# Shaping a minibinder against a Haloferax pterin cluster protein

The target is a pterin cluster protein from an unclassified Haloferax, and the chain used here may be a single domain of it. Its binding site is a face of beta strands bordered by loops, with exposed nonpolar side chains set among several arginines.

Target sequence: MTTTVEVNLTGHVRSAAGTHQVEFTFAGETLRAFLDAFFEAYDVRDLVIAEREADATTRGWARVEQPPGTWRKNPEGEQTRPYARVLVNGVFNENLDGFDTLLEDGDRVALMKPFLYCV

Starting binder, a helical design of 65 residues: SYEPLSDEDVKNIVRILRDIEEYRKHSSDIRRRIEEFIRMIKERKITPQEVDREFEELMRAIYNQ

Modelled complex:
């Protein structure tokens, strides 16, 4: 089974990947499956994902006490680096099911770090 | 230094902001702020540094309501 999503890339992720937007097809249906396939194709994992929790943060702009929906703390290795964000259809994955979030054909995934690239 | 916003940058950023706007109901103040932000980006009345700063502040405002 394959899923096709639209990927929007900003900031350093856009610069490293060489494109603003790409239609991407992957095997499976989870955000995790998408990310594994995408990072294999576009070697940008280190810009987005913190290997250790000490290097991860949602500080800076996504600090919420009572967000809409269920807020979750993703496990170590599935957390973003400072100012990096992974959104599904405009929703932070932490307000969904984290990397277990199910994707459908035509969904939009944004990989951001940050909005624009400063040289 | 920074580079000017390209048409493709603007299109990409505006799509992300529209997705955020459409996800849930926002207060009239937040919706107005999102629309003004989109307008300033489209009109090139905002620098790349200002775009990043406003996005961060906007997300804090949305999540801290």
């Amino acid at each position: 089974m394959t899923t096709t999503v639209e990927v929007n890339l900003t900031g350093h992720v856009r610069s490293a990947a060489g494109t603003h937007q790409v239609e991407f097809t992957f095997a499976g249906e989870t955000l995790r499956a998408f990310l594994d396939a995408f990072f294999e194709a576009y070697d940008v994992r280190d810009l987005v994902i913190a290997e250790r929790e000490a290097d991860a943060t949602t500080r800076g702009w996504a600090r919420v006490e009572q967000p809409p929906g269920t807020w979750r703390k993703n496990p170590e290795g599935e957390q973003t680096r400072p100012y990096a964000r992974v959104l599904v259809n405009g929703v932070f994955n932490e307000n969904l099911d984290g990397f277990d979030t199910l994707l459908e054909d035509g969904d939009r995934v944004a990989l951001m770090k940050p909005f624009l690239y400063c040289v | 230094s920074y580079e000017p916003l390209s048409d493709e940058d603007v299109k990409n950023i505006v799509r992300i902001l529209r997705d955020i706007e459409e996800y849930r109901k926002h207060s009239s103040d937040i919706r107005r702020r999102i629309e003004e932000f989109i307008r300033m980006i489209k009109e090139r009345k905002i620098t790349p540094q200002e775009v990043d700063r406003e996005f961060e502040e906007l997300m804090r405002a949305i999540y801290n309501q």

At the center of the site lie target residues L87, A110 and M112. The binder's first helix runs from target H20 and N8 past R108 to the turn at G90. Its third helix reaches from target F115 and L116 to W61 and F92.

All structures and binding effects described here come from computation, and none has been measured. Each round alters the parent sequence, meaning the best design so far.

## The two ends of the third helix

Round 1 examines Y to E at position 63, where the binder's tyrosine rests against target F92. Predicted binding is enhanced, and the substitution is carried forward. The glutamate only grazes target R59 and W61, while farther away binder D52 moves from target F115 toward L116. These contacts do not clearly explain the gain, though a large ring may simply fit this edge poorly.

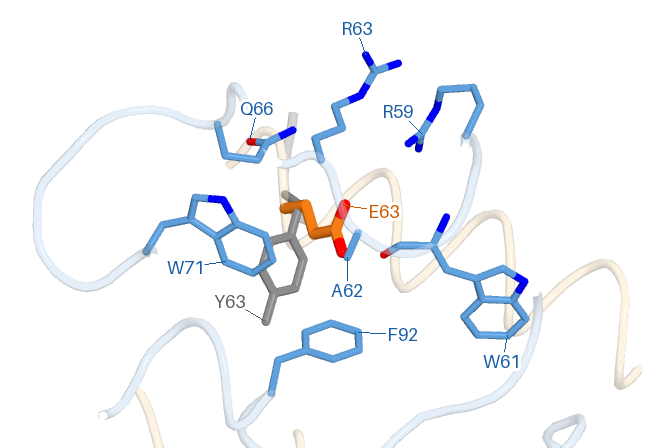
Y to E at position 63, with the old side chain in gray, the new one in orange, and target residues including R59, W61 and F92 in blue. Each close-up shows one of several predicted models, with close polar atoms joined by dashes; only those that persist from model to model count as bonds in the text.

Round 2 substitutes P to F at position 48, a proline that touches target L116. So edited, the binder is expected to bind far less strongly, and proline stays. The phenylalanine meets target G11 instead, the binder shifts, and its L5 and L13 neighborhood of the chain loses contact with target L116. The compact proline probably allows a seating that a projecting ring disturbs.

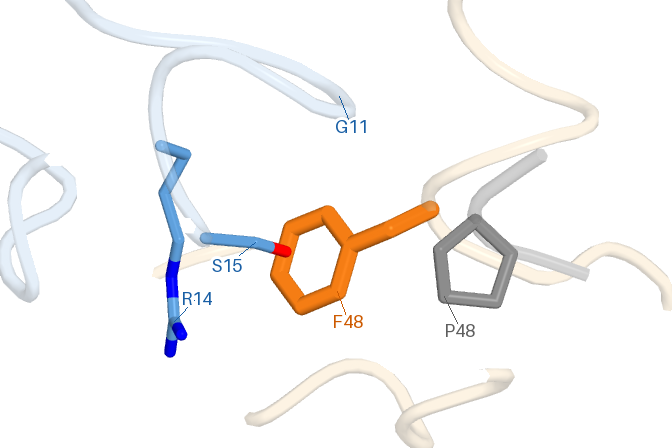
P to F at position 48 near target G11, R14 and S15, with the old binder overlaid on the new pose.

## The strand face and its rim

Round 3 combines I to L at position 13, R to S at 15, Y to A at 23 and M to F at 59. In the parent sequence, I13 touches target F115 and L116, R15 lies against target R108, Y23 meets target V91, and M59 meets target F92. Relative to that parent, the variant is predicted to bind better, and all four substitutions are kept.

In the adjusted pose, L13 retains target F115, S15 hydrogen bonds to target R108, and A23 sits against target G90. The ring of F59 spans target R85, F92 and M112. Relief of repulsion between arginines and fuller nonpolar packing are both plausible causes, but no substitution can be credited alone.

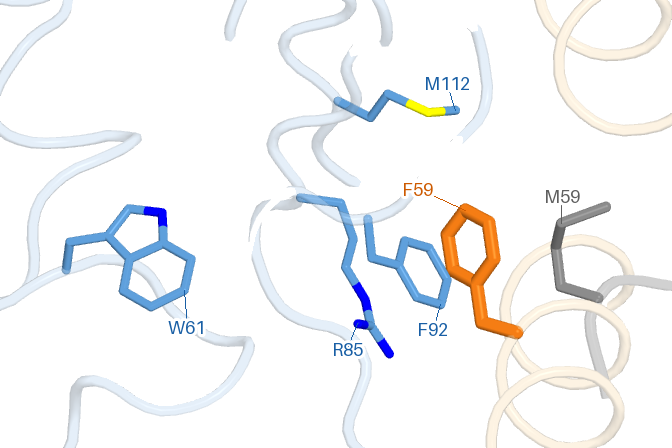
M to F at position 59 among target W61, R85, F92 and M112.

Round 4 tries F to W at position 59, enlarging the ring that spans target R85, F92 and M112. Set against the parent sequence, the variant underperforms in the prediction and is dropped. Tryptophan keeps R85 and F92 but loses M112, and the binder moves, breaking the hydrogen bond from its N12 to target N8. The indole seems too large to sit where phenylalanine does.

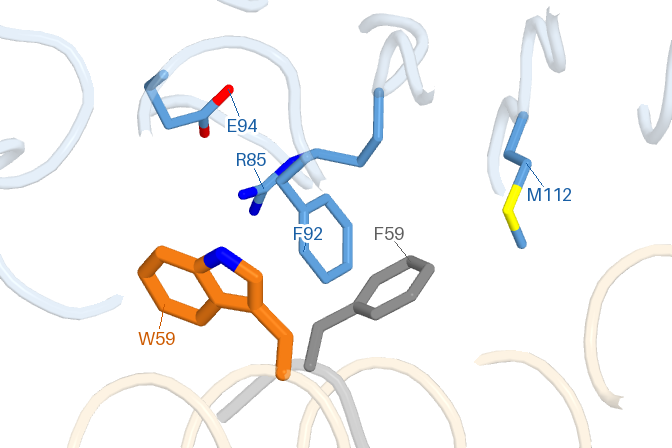
F to W at position 59 beside target R85, F92 and M112.

Round 5 examines S to H at position 15, whose serine hydrogen bonds to target R108. Modelled binding is essentially unaffected, so serine remains. Histidine leans against R108 without the hydrogen bond, which suggests that this particular bond is replaceable.

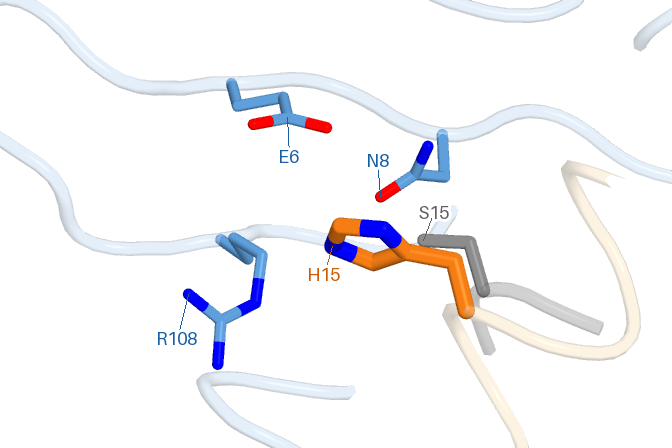
S to H at position 15 beside target E6, N8 and R108.

Round 6 makes S to D at position 15, I to Y at 20, E to Q at 63 and Q to Y at 65. Beforehand, S15 bonds to target R108, I20 covers target L87 and G90, E63 has come to form a salt bridge with target R85, and Q65 has no steady partner. With these changes the binder is expected to bind less strongly, and the parent stands.

The binder shifts, leaving D15 only brushing target R108 despite their opposite charges. Y20 trades target L87 for F92, Q63 meets target A62, and Y65 skims target Q66 and P67. Lost packing on L87 may contribute, although the effects cannot be separated.

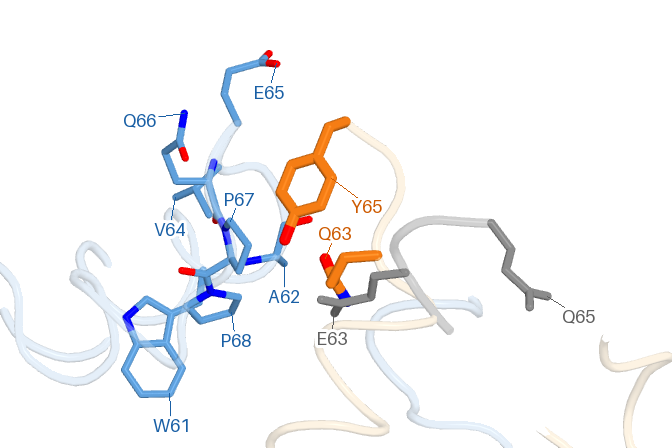
E to Q at position 63 and Q to Y at 65 near target A62, Q66 and P67, with the old binder overlaid on the new pose.

Round 7 brings I to Q at position 16, E to T at 56 and I to Y at 62. Binder I16 lies over target N8, A110 and M112, whereas E56 makes no lasting contact and I62 just reaches target F92. Relative to the parent sequence, this set is predicted to bind far worse and is discarded.

Q16 keeps target A110 and M112, T56 remains free, and Y62 settles on target F92. The pose changes, however, and the first helix loses hydrogen bonds to target N8 and R108. A likely cost is burying a polar amide against nonpolar side chains that cannot replace its bonds to water.

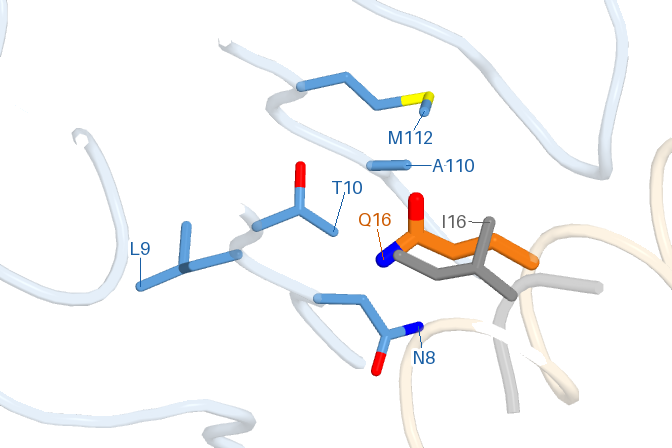
I to Q at position 16 over target N8, A110 and M112.

## The loops around the strands

Round 8 combines I to L at position 16, Q to A at 49, D to F at 52 and E to R at 63. Binder I16 covers target N8, A110 and M112, Q49 touches target L116, and E63 pairs with target R85. D52 lies along target P114 to L116 and hydrogen bonds to the backbone of F115 and L116. In the prediction, the set falls far short of the parent sequence and is rejected.

No reliable bound arrangement emerges, so the new contacts are unknown. Phenylalanine cannot make the aspartate's hydrogen bonds, which makes position 52 a reasonable but unproven suspect.

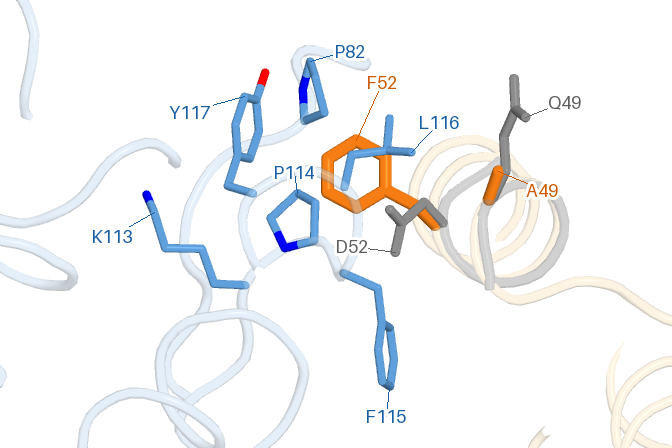
D to F at position 52 and Q to A at 49 near target P114, F115 and L116, with the variant overlaid on the earlier design's pose.

Round 9 examines S to V at position 6, I to Q at 16, E to Y at 56 and F to H at 59. Binder S6 grazes target H20 and E56 is free, while I16 covers target N8, A110 and M112, and F59 covers target R85, F92 and M112. Computed binding is diminished, and the parent is retained.

In a shifted pose, V6 meets target R14, Q16 loses target N8, and Y56 brushes target R85. H59 hydrogen bonds to R85 and touches target W61 and F92, but leaves M112. The binder's N terminus gains contacts, which apparently cannot offset a more polar center.

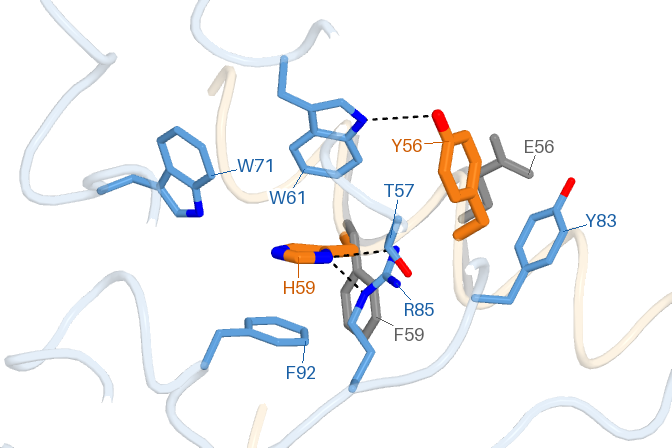
F to H at position 59 and E to Y at 56 near target W61, R85 and F92, with the old binder overlaid on the new pose.

Round 10 makes E to T at position 8, N to K at 12 and V to I at 51. Binder E8 and N12 touch target H20, N12 also hydrogen bonds to target N8 and the L9 backbone, and V51 touches target F115. Thus altered, the binder is expected to bind much less strongly, and the set is dropped.

T8 and I51 keep their partners, but K12 gives up the hydrogen bonds and lies against target Q21. Lysine is probably too long for this close approach to the strand, although it is not tested alone.

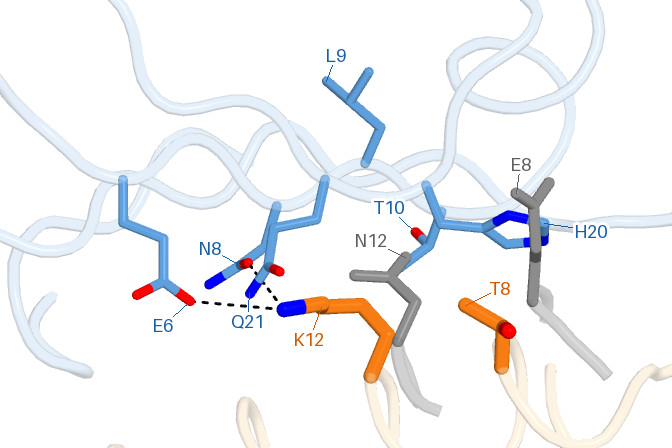
N to K at position 12 and E to T at 8 near target N8, L9, H20 and Q21.

## The glycine turn and the methionine patch

Round 11 substitutes A to I at position 23, where alanine sits against target G90. Compared with the parent sequence, the variant is predicted to bind far worse, so alanine stays. Isoleucine touches both G90 and V91 of the target, yet binder N12 loses its bond to target N8. The contacts hardly account for so large a drop. A branched side chain may crowd the turn, and isoleucine also favors a helix less than alanine does.

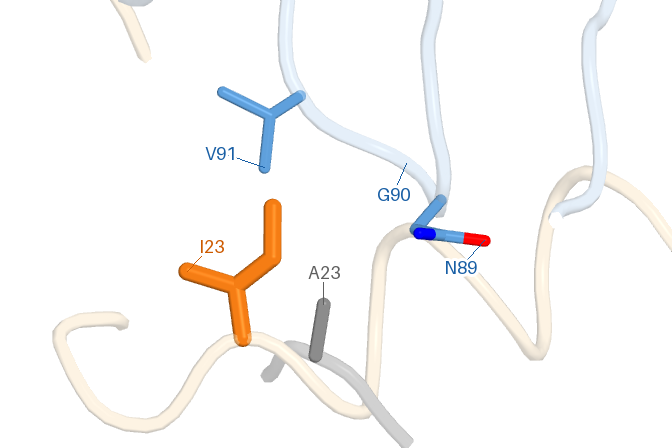
A to I at position 23 against target N89, G90 and V91.

Round 12 joins E to A at position 8, F to K at 55 and F to I at 59. Binder E8 touches target H20, and both phenylalanines touch target M112, with F59 also reaching target R85 and F92. The set is computed to underperform the parent sequence by a wide margin and is not kept.

The binder shifts, with A8 still at target H20. K55 lies against target M112 and R85, and I59 no longer reaches M112. Placing a positive charge beside an arginine while thinning the nonpolar cover of the methionine plausibly explains the loss.

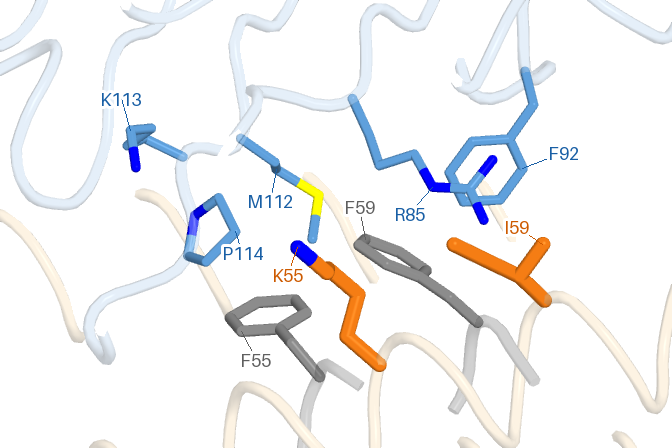
F to I at position 59 and F to K at 55 near target R85, F92 and M112.

## Polar contacts along both helices

Round 13 examines E to R at position 63, reversing the charge that pairs with target R85. Predicted binding is about unchanged, and glutamate remains. The arginine rests on target P67, and the salt bridge is gone. The gain in round 1 therefore probably owes more to removing tyrosine than to adding a negative charge.

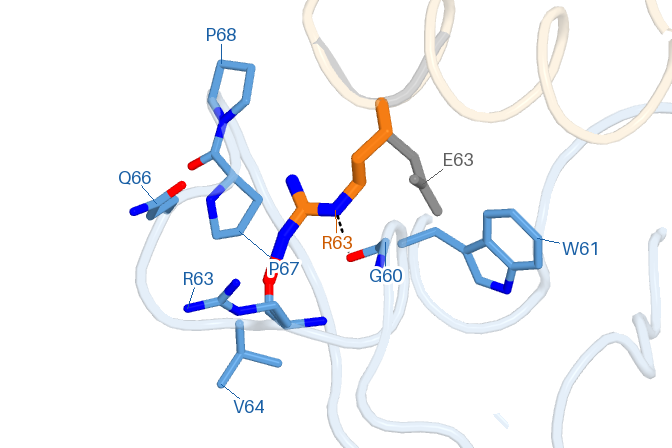
E to R at position 63 near target W61, P67 and P68, with the old binder overlaid on the new pose.

Round 14 makes N to S at position 12, E to R at 22 and F to M at 55. Binder N12 bonds to target N8 and the L9 backbone beside H20, E22 has no steady partner, and F55 touches target M112. With these substitutions the binder is expected to bind more strongly, and it becomes the parent sequence.

S12 keeps the bond to target L9 and the contact with H20, and M55 stays on target M112. R22 sits near the like charge of target R108, while binder D9 exchanges its bond to target H20 for contact with target R14. A smaller serine and a flexible methionine may ease the fit, but the source of the gain is unresolved.

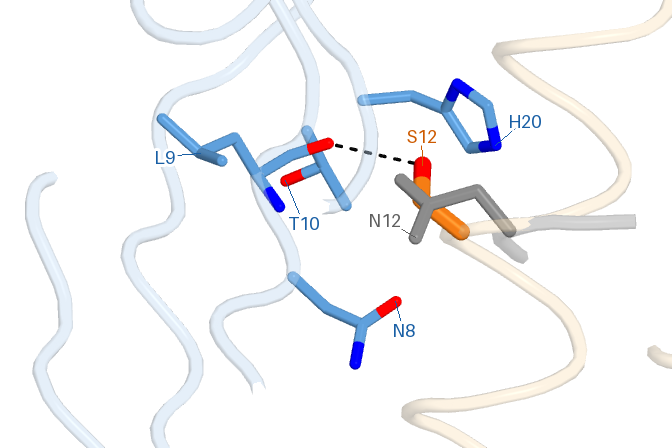
N to S at position 12 beside target N8, L9, T10 and H20.

## The aromatic flanks

Round 15 combines S to N at position 6, L to N at 13, R to A at 60 and E to D at 63. In the new parent, S6 grazes target R14, L13 touches target T10 and F115, R60 lies on target W61, and E63 pairs with target R59. Relative to it, the variant is predicted to bind far worse and is set aside.

N6 still grazes target R14, N13 scarcely reaches target T10, A60 loses contact, and D63 pairs with target K73. As the pose moves, binder L5, D9 and P48 all leave target F115. Loss of the packing around that ring is a likely cause.

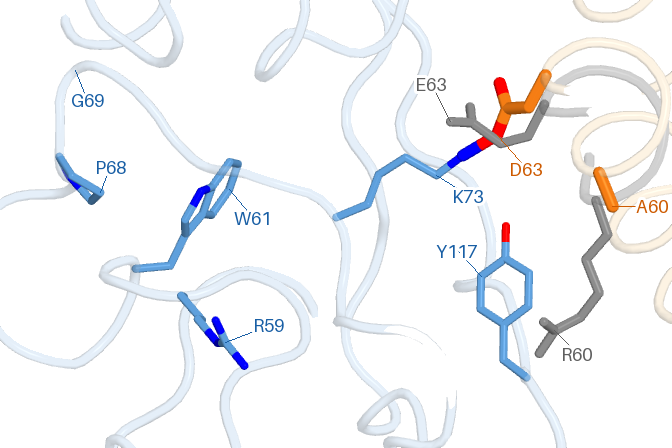
E to D at position 63 and R to A at 60 near target R59, W61 and K73.

Round 16 tries L to F at position 5, a binder loop residue touching target F115. The variant roughly matches the parent sequence in predicted binding, so leucine stays. Phenylalanine makes the same contact, suggesting that either nonpolar side chain serves here.

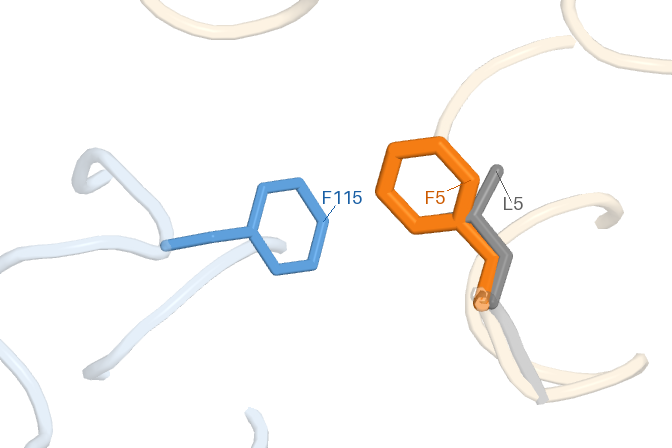
L to F at position 5 beside target F115.

Round 17 examines E to D at position 8, R to K at 60 and E to A at 63, residues that contact target H20, W61 and R59, respectively. Modelled binding is little affected, and the parent stands. D8 keeps target H20, which binder K11 now also touches. K60 loses target W61, and A63 meets target P68. The parent's contacts at 60 and 63 thus appear dispensable, pointing indirectly to position 13 for the loss in round 15.

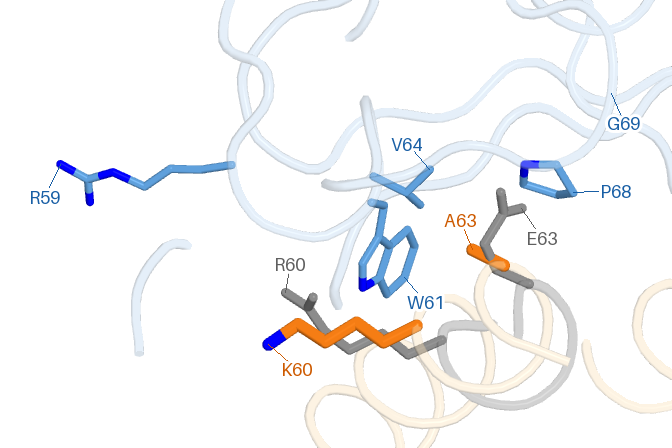
E to A at position 63 and R to K at 60 near target R59, W61 and P68.

Round 18 makes D to A at position 9, I to V at 16 and D to E at 52. Binder D9 forms a salt bridge with target R14 and touches target F115, I16 covers target N8, A110 and M112, and D52 bonds to the backbone of target F115 and L116. Edited this way, the binder is expected to bind far less strongly, and the set is rejected.

V16 keeps the same partners, but A9 touches only target H20, and E52 meets target F115 without the backbone bonds. Binder L5 and L13 also leave F115. The lost polar anchors probably matter, since glutamate preserves aspartate's charge but holds it farther out.

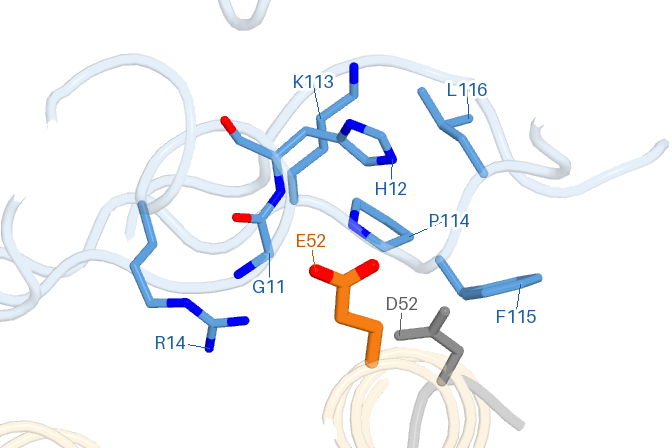
D to E at position 52 near target P114, F115 and L116.

## What the target asks of a binder

The best design is the one from round 14, which also carries the substitutions of rounds 1 and 3. It is predicted to bind far better than the starting binder, and its interface is modelled with confidence.

Final sequence: SYEPLSDEDVKSLVSILRDIERARKHSSDIRRRIEEFIRMIKERKITPQEVDREMEELFRAIENQ

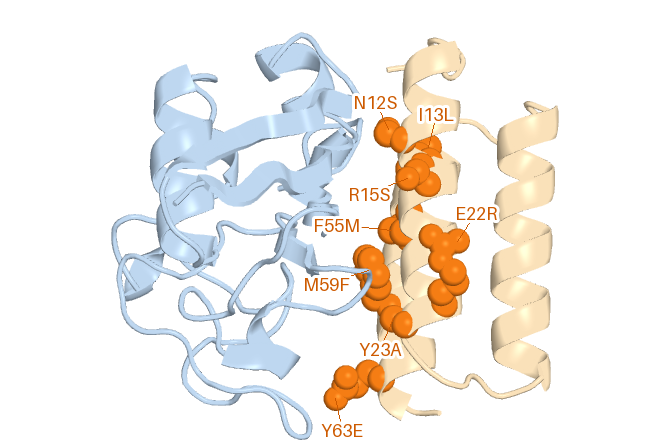
The whole final complex, with the target in pale blue, the binder in pale orange, and side chains that differ from the start as orange spheres.

The predictions favor a nonpolar center, with binder I16, I20, M55 and F59 covering target A110, L87, M112 and F92. Fit matters more than bulk. Single substitutions favor phenylalanine over tryptophan at position 59, alanine over isoleucine at 23, and proline over phenylalanine at 48. Around target F115, the favored binder offers L13, P48, V51 and either leucine or phenylalanine at position 5.

Short polar side chains appear to suit the surrounding anchors: binder D52 at the backbone of target F115 and L116, S12 at the backbone of target L9, and D9 at target R14. Binder S15 and D19 meet target R108, with histidine also tolerated at 15. Positions 8, 60 and 63 accept some variation, though tyrosine at 63 is disfavored.

The predictions also discourage polar residues at 13, 16 and 59, lysine at 12 or 55, and replacement of D52. These last cautions are less certain, because each rests on substitutions made together.